Designing a minibinder against a B12-binding N-terminal domain-containing protein from Eubacterium

Target sequence: MEFKVITNLMANLEEENLMLAIDEFLALNPSREEGLYVIEACRQGTEKVGTLFEAGEYFAGDLLLAGQLFREVKKRLEPVVGSGLDDLKSGAIALGPVYGDGQEDGNEIFRRLVEMAGFIVINPCCKGSLQHSTN

Starting binder sequence: SAKYKIIVLQLLIDAGIRLGYTRKEIRSILRKAEKKFSLEDFENFYNKIKGMSPDEAFDYLMDQIYN

Structure prediction before any mutation:
């Protein structure tokens, strides 16, 4: 299984091709560890969606689709990896200082969208330490 | 508030999938809506569609987005 291919399919929101790849993977009767690698590849894809959103190349709908797609992947792989991945986040999104810091209206809107899609909202100055901030 | 935008976009996703739109088509629909409409527009859409069936709401929103 080419994990980089899965990451790119998720990042490009290519659901049909992604689900075909997941189904081919499942047909091989994979181990739990192999399933966790696929989950992480998908999570890296959703993280790229978040980065593209921060860059203005992707929109809120892309975050919603990425979150939905990642949840469907986790559900599809549940027989292999088990339950308990509901808390696995899609990635981290830094809201820009123009909208983000201290601005309740615009920041709250993006925060709600980002959180519904499974992303963690962080201060731009703290993005590099996401793995230390879990909620 | 922003929750109305989220609700409307999610409705478009869910109804579009049920009605047989591809995810690529749905993505294009969402992008057009987000480029065309303000948060106030999304709140007005929510208030208009909350009494509709999901299919009626989808048809109404598609009309607003493309016409």
């Amino acid at each position: 299984m080419e994990f980089k291919v899965i990451t790119n399919l998720m990042a490009n929101l290519e659901e049909e091709n992604l689900m075909l790849a997941i189904d081919e993977f499942l047909a091989l009767n994979p181990s739990r560890e192999e399933g966790l690698y696929v989950i992480e590849a998908c999570r890296q894809g959703t993280e790229k969606v978040g980065t593209l959103f921060e860059a203005g190349e992707y929109f809120a709908g892309d975050l919603l689709l990425a979150g939905q797609l990642f949840r469907e992947v986790k559900k599809r792989l549940e027989p292999v990896v088990g339950s308990g991945l509901d808390d696995l986040k899609s990635g981290a999104i830094a809201l820009g200082p123009v909208y983000g810091d201290g601005q309740e209206d615009g920041n709250e809107i993006f925060r709600r969208l980002v959180e519904m899609a499974g992303f963690i909202v962080i201060n731009p100055c703290c993005k590099g330490s996401l793995q230390h901030s879990t909620n | 508030s922003a929750k109305y935008k989220i609700i409307v976009l999610q409705l478009l996703i869910d109804a579009g999938i049920r009605l047989g739109y591809t995810r690529k088509e749905i993505r294009s629909i969402l992008r057009k809506a987000e480029k065309k409409f303000s948060l106030e527009d999304f709140e007005n859409f929510y208030n208009k569609i909350k009494g509709m069936s999901p299919d009626e709401a989808f048809d109404y929103l598609m009309d607003q987005i493309y016409n």

Nothing here is measured experimentally: all structures and effects on binding are computed predictions.

Design 1. The binder receives p.Leu30Lys/p.Glu34Met/p.Leu39Glu. In helix 2, Leu30 rests against target Gly61 and Leu65, while Glu34 touches target Phe59 and hydrogen-bonds to the backbone of Ala60 and Gly61. Leu39, in helix 3, has no lasting contact. Against the starting design, our first reference, predicted binding is much weaker. No reliable complex emerges, so a lost hydrophobic contact and lost hydrogen bonds both remain suspects.

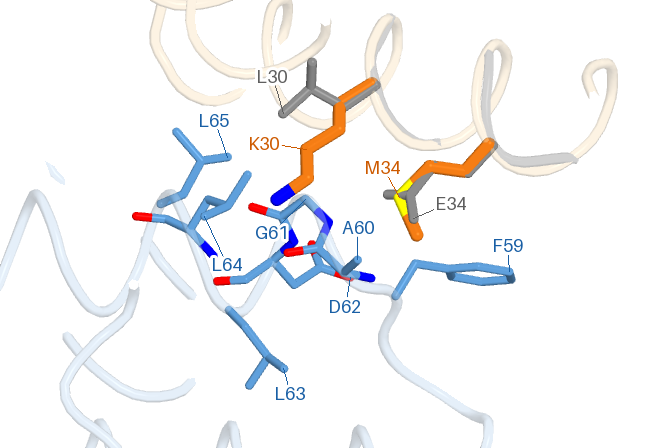
p.Leu30Lys/p.Glu34Met overlaid on the earlier pose near target Phe59 to Leu65, with old side chains gray, new ones orange and target residues blue. In every panel, a dashed line is a polar contact in that particular model; the text goes by what most predictions agree on, which may be fewer bonds.

Design 2. In p.Ala2Val/p.Arg31Ile/p.Glu34Gln, Glu34 changes alongside Ala2, a loop residue with no steady partner, and helix 2's Arg31, which touches target Phe59 and forms a salt bridge with Asp62. Predicted affinity decreases sharply from the reference. The binder's placement is uncertain, perhaps because it loses the salt bridge or the carboxylate at position 34.

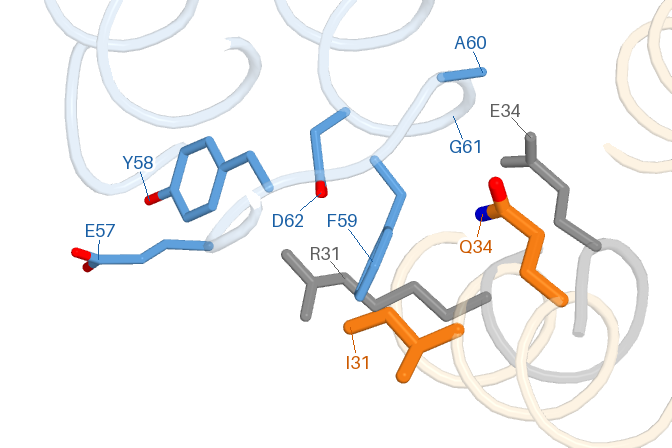
p.Arg31Ile/p.Glu34Gln beside target Glu57 to Asp62.

Design 3. The single change p.Glu34Asp shortens the side chain that reaches the target backbone. Placed in the reference, it shifts modelled binding very unfavorably, leaving no dependable pose. Since the charge is retained, the likely problem is reach: aspartate is one methylene shorter.

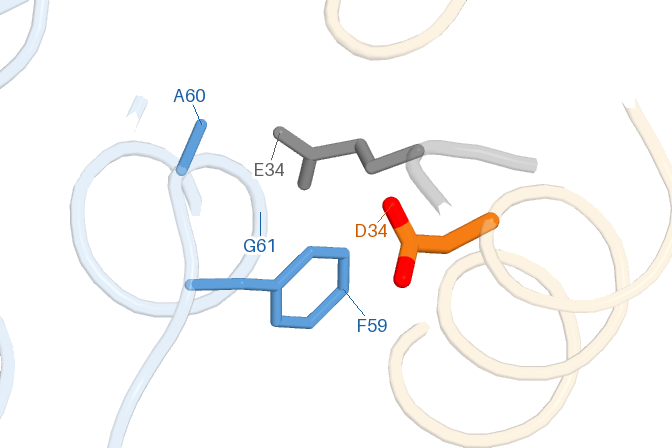
p.Glu34Asp beside target Phe59, Ala60 and Gly61.

Design 4. Next comes p.Ile6Asp/p.Ile17Gln/p.Arg23Leu. In helix 1, Ile6 contacts target Leu113 and Ile17 grazes target Gln68; in helix 2, Arg23 pairs with target Glu15. The variant is expected to bind more strongly than the reference, and replaces it. In a shifted pose, Asp6 meets target Tyr99, Gln17 hydrogen-bonds to target Gln68 and Glu72, and Leu23 lies against target Glu15, Leu65 and Leu69. The added polar and hydrophobic contacts may together outweigh the lost salt bridge.

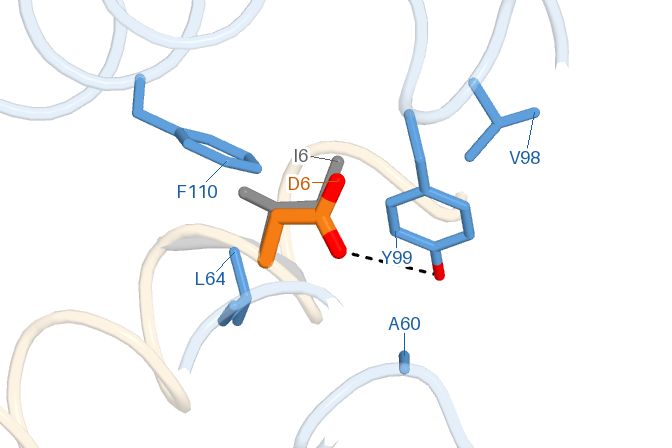
p.Ile6Asp near target Tyr99 and Phe110, with the old binder overlaid on the new pose.

Design 5. The pair p.Leu23His/p.Glu34Val replaces the leucine beside target Leu65 and Leu69 and the backbone-binding glutamate. With both changes present, the binder's hold is predicted to loosen greatly. No convincing pose results. Valine's side chain cannot form hydrogen bonds, and histidine may be too polar for the leucine patch.

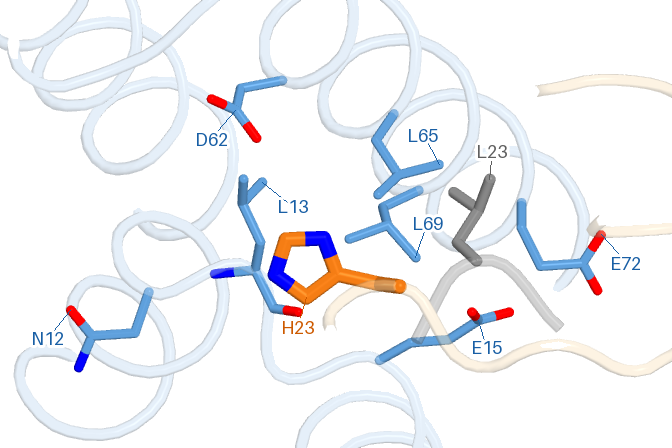
p.Leu23His near target Glu15, Leu65 and Leu69.

Design 6. With p.Gln17Phe/p.Arg27Ala/p.Arg31Ala, three polar side chains change. Gln17 bonds to target Gln68 and Glu72, and Arg31 touches target Phe59. Arg27, in helix 2, engages the target's Asn12 backbone, Leu13, Leu65 and, through a salt bridge, Asp62. The combination greatly weakens predicted binding. The complex is poorly defined, plausibly because so many interactions go at once.

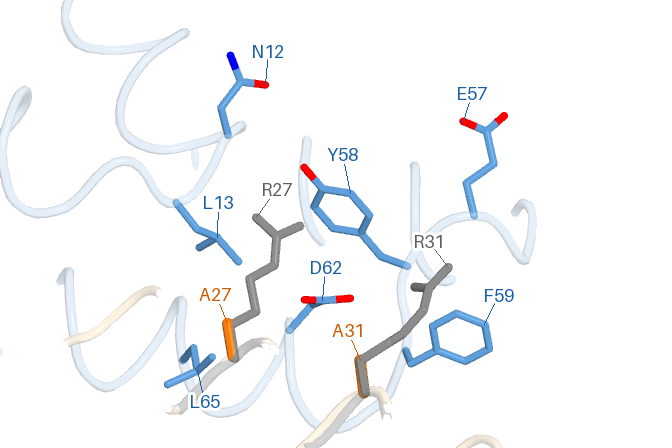
p.Arg27Ala/p.Arg31Ala overlaid on the earlier pose near target Asn12, Phe59 and Asp62.

Design 7. The changes p.Asp6Ile/p.Gln17Lys/p.Leu23Lys affect contacts with target Tyr99, Gln68 and Leu65, respectively. Versus the reference, computed binding is much weaker. The binder moves, and Ile6 meets target Phe110 and Leu113. Lys17 only brushes target Gln68, and Lys23 pairs with target Glu15 but leaves the leucine patch. Those losses probably outweigh the gains.

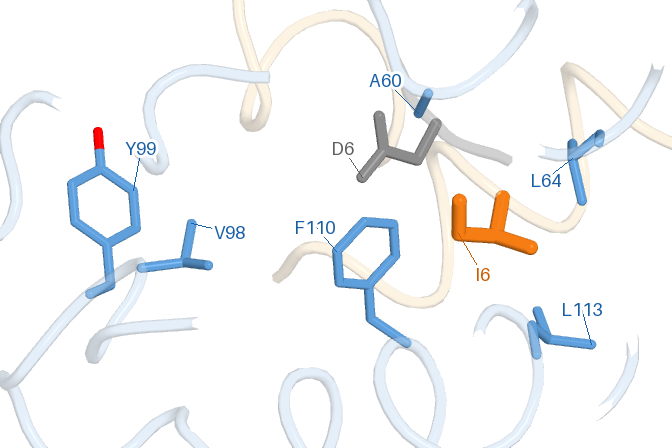
p.Asp6Ile among target Tyr99, Phe110 and Leu113.

Design 8. In p.Glu34Met/p.Lys50Ile/p.Gly51Ile, the backbone-binding glutamate changes together with helix 3's Lys50, which skims target Ala117, and Gly51, a loop residue without a steady contact. Predicted affinity falls steeply from the reference. No trustworthy pose is found; losing Glu34 could suffice, as design 3 suggests.

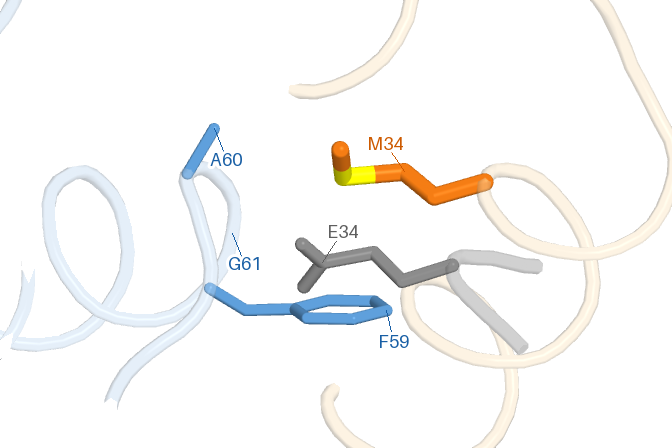
p.Glu34Met beside target Phe59, Ala60 and Gly61.

Design 9. The pair p.Asp6Ile/p.Arg27Gln replaces the aspartate at target Tyr99 and the arginine paired with target Asp62. It shifts predicted binding favorably and gives the new reference. The pose adjusts: Ile6 contacts target Leu113, and Gln27 hydrogen-bonds to target Asp62 while touching Leu65. Binder Leu23, Lys24 and Arg31 gain contacts with target Leu13, Asn12 and Tyr58, respectively, suggesting that helix 2 sits more snugly.

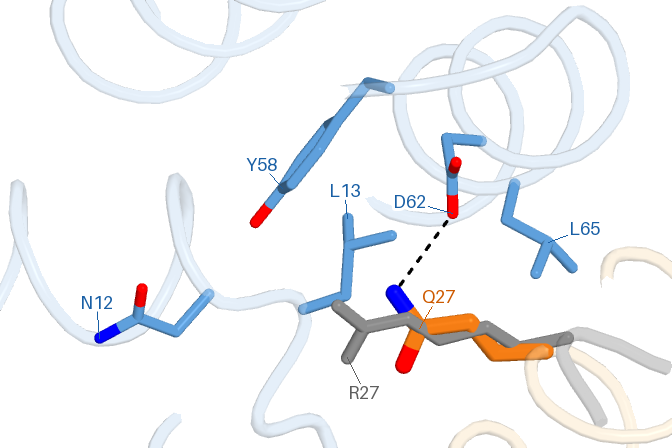
p.Arg27Gln near target Asn12, Asp62 and Leu65.

Design 10. The change p.Arg31Asn removes an arginine that lies against target Tyr58 and Phe59 and pairs with Asp62. The variant is expected to bind on par with the reference, which stays. Asn31 scarcely reaches target Phe59 and Asp62, so the arginine's contacts appear dispensable here.

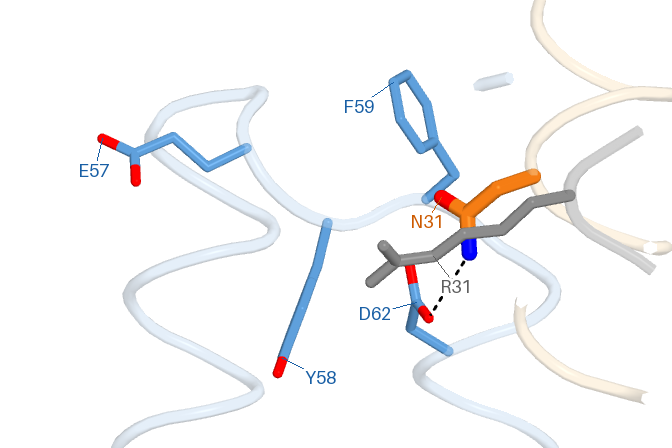
p.Arg31Asn beside target Tyr58, Phe59 and Asp62.

Design 11. Next is p.Lys3Arg/p.Leu23Glu/p.Arg31Gln. Lys3, in helix 1, grazes target Ile109; Leu23 contacts target Leu13, Glu15 and Leu65; Arg31 pairs with target Asp62. With these changes, the modelled hold loosens greatly. The pose is unresolved, but Glu23 would plausibly put an unwelcome negative charge beside the target's leucines and Glu15.

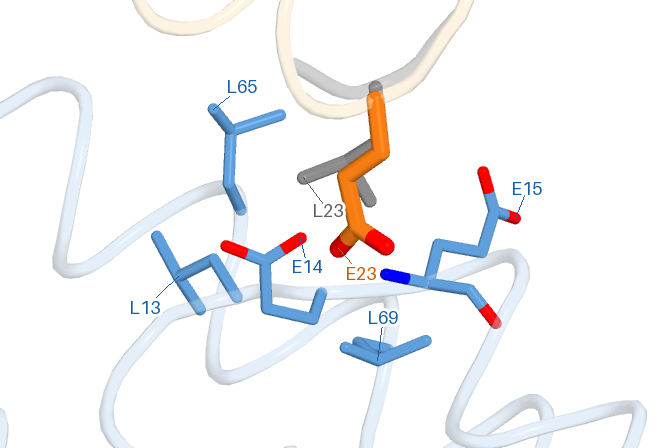
p.Leu23Glu overlaid on the earlier pose near target Leu13, Glu15 and Leu65.

Design 12. The pair p.Ile6Asp/p.Arg31Asn alters the residues facing target Leu113 and Asp62. It severely weakens predicted binding, and no clear pose remains. Since p.Arg31Asn alone is neutral, a charge at position 6, facing a hydrophobic surface, is the likelier cause. Design 4 accommodates Asp6, but in a different pose and with Arg27 and Arg31 present.

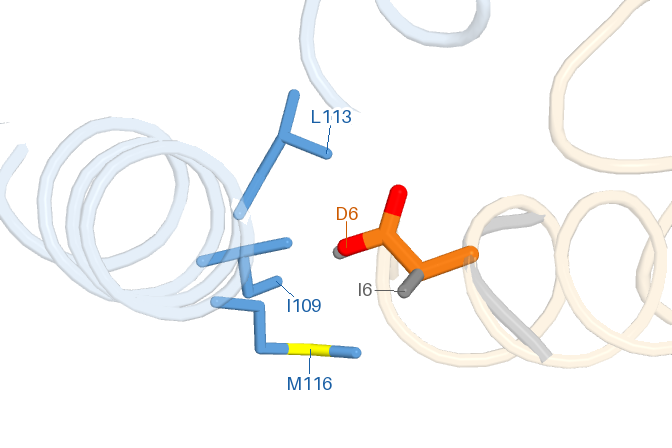
p.Ile6Asp overlaid on the earlier pose near target Ile109, Leu113 and Met116.

Design 13. The change p.Lys5Phe replaces a helix 1 lysine that has no stable target contact. Compared with the reference, predicted binding is stronger, and this design becomes the reference. Phe5 nestles among target Ala60, Ile109, Phe110 and Leu113, while binder Lys3 and Ile6 now reach target Arg112. Burying the ring in a hydrophobic patch probably explains the gain.

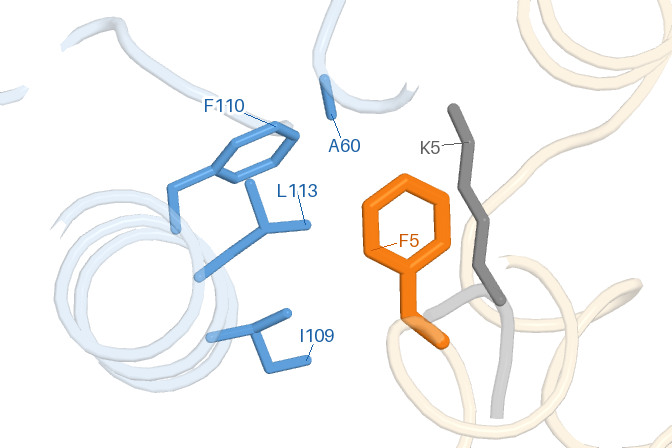
p.Lys5Phe among target Ala60, Ile109, Phe110 and Leu113.

Design 14. With p.Gln27Arg, arginine replaces the glutamine contacting target Asp62 and Leu65. Computed affinity decreases relative to the reference. Arg27 forms a salt bridge with target Asp62 and hydrogen bonds to Asn12 and Tyr58, yet binder Phe5 loses target Leu113. The longer side chain may gain locally at the expense of helix 1's fit.

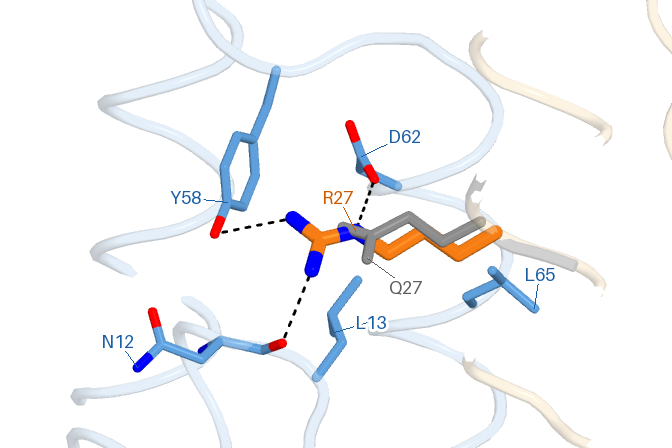
p.Gln27Arg near target Asn12, Tyr58 and Asp62.

Design 15. In p.Leu23Ile/p.Gln27Arg, the same change joins one at the leucine touching target Leu13, Glu15 and Leu65. Placed in the reference, the pair shifts predicted binding very unfavorably. Arg27 behaves much as before, and Ile23 misses target Leu13. The larger drop than in design 14 suggests that leucine's shape matters as well as its hydrophobicity.

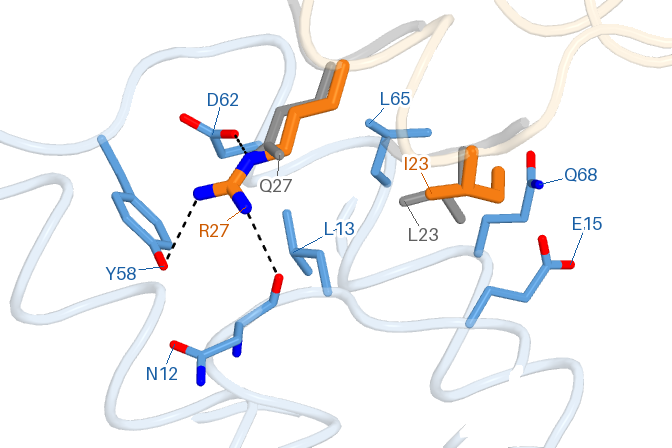
p.Leu23Ile/p.Gln27Arg near target Leu13, Asp62 and Leu65.

Design 16. The change p.Lys24Tyr replaces a helix 2 lysine that bonds to the target's Asn12 backbone and pairs with Glu14. Binding is expected to match the reference, which is kept. Tyr24 finds no steady partner, so the lysine's interactions probably add little, as is common where water competes.

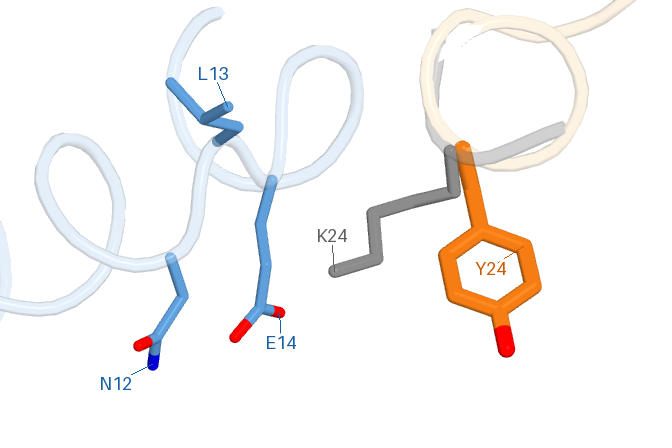
p.Lys24Tyr beside target Asn12, Leu13 and Glu14.

Design 17. Both changes in p.Tyr4Met/p.Gln10Pro fall in helix 1, where Tyr4 contacts target Ile109 and Gln10 brushes target Leu64 and Gln68. With them, the hold is predicted to loosen greatly. The binder repositions: Pro10 meets target Leu64 and Met116, but Met4 disengages and Phe5 loses target Ala60. Proline may distort the helix, although its effect cannot be separated from losing the tyrosine.

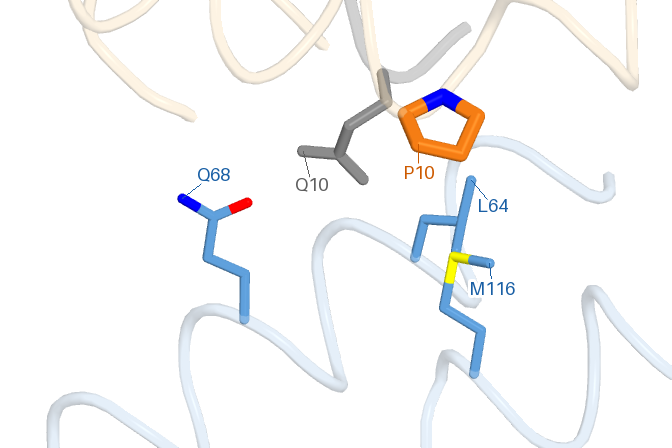
p.Gln10Pro near target Leu64, Gln68 and Met116.

The best overall is design 13, which carries p.Lys5Phe/p.Ile17Gln/p.Arg23Leu/p.Arg27Gln and is predicted to bind far more strongly than the start.

Final binder sequence: SAKYFIIVLQLLIDAGQRLGYTLKEIQSILRKAEKKFSLEDFENFYNKIKGMSPDEAFDYLMDQIYN

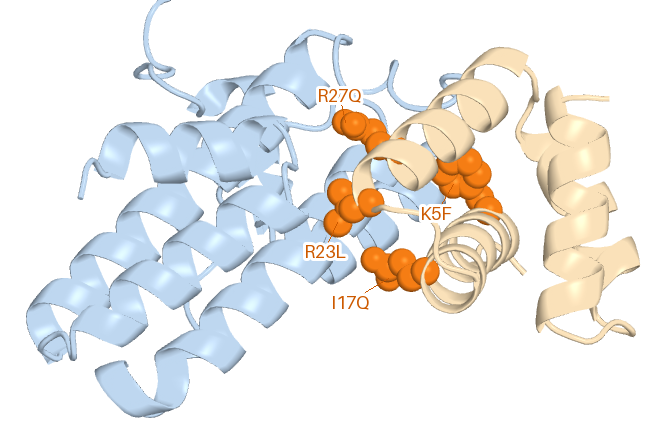
The final complex, with the target pale blue, the binder pale orange and side chains that differ from the start as orange spheres.

For this target, the predictions favor two helices that combine hydrophobic coverage with precisely placed hydrogen bonds. On binder helix 1, they favor an aromatic Phe5 and an aliphatic Ile6 against the target patch of Ile109, Phe110, Leu113 and Met116. Binder Leu9, Ile13, Leu23 and Leu30 cover the surface around target Leu64 and Leu65, although positions 9 and 13 are never varied.

The clearest polar preference is binder Glu34, long enough to reach the backbone of target Ala60 and Gly61. Glutamine is favored over arginine at binder position 27, facing target Asp62. Binder Gln17 suits target Gln68, though its contribution is never isolated, while binder Lys24 and Arg31 each tolerate the replacement tried alone. The predictions argue against shortening or replacing Glu34 and, less directly, against charge at positions 6 and 23 in the final pose, isoleucine at 23, and proline within helix 1.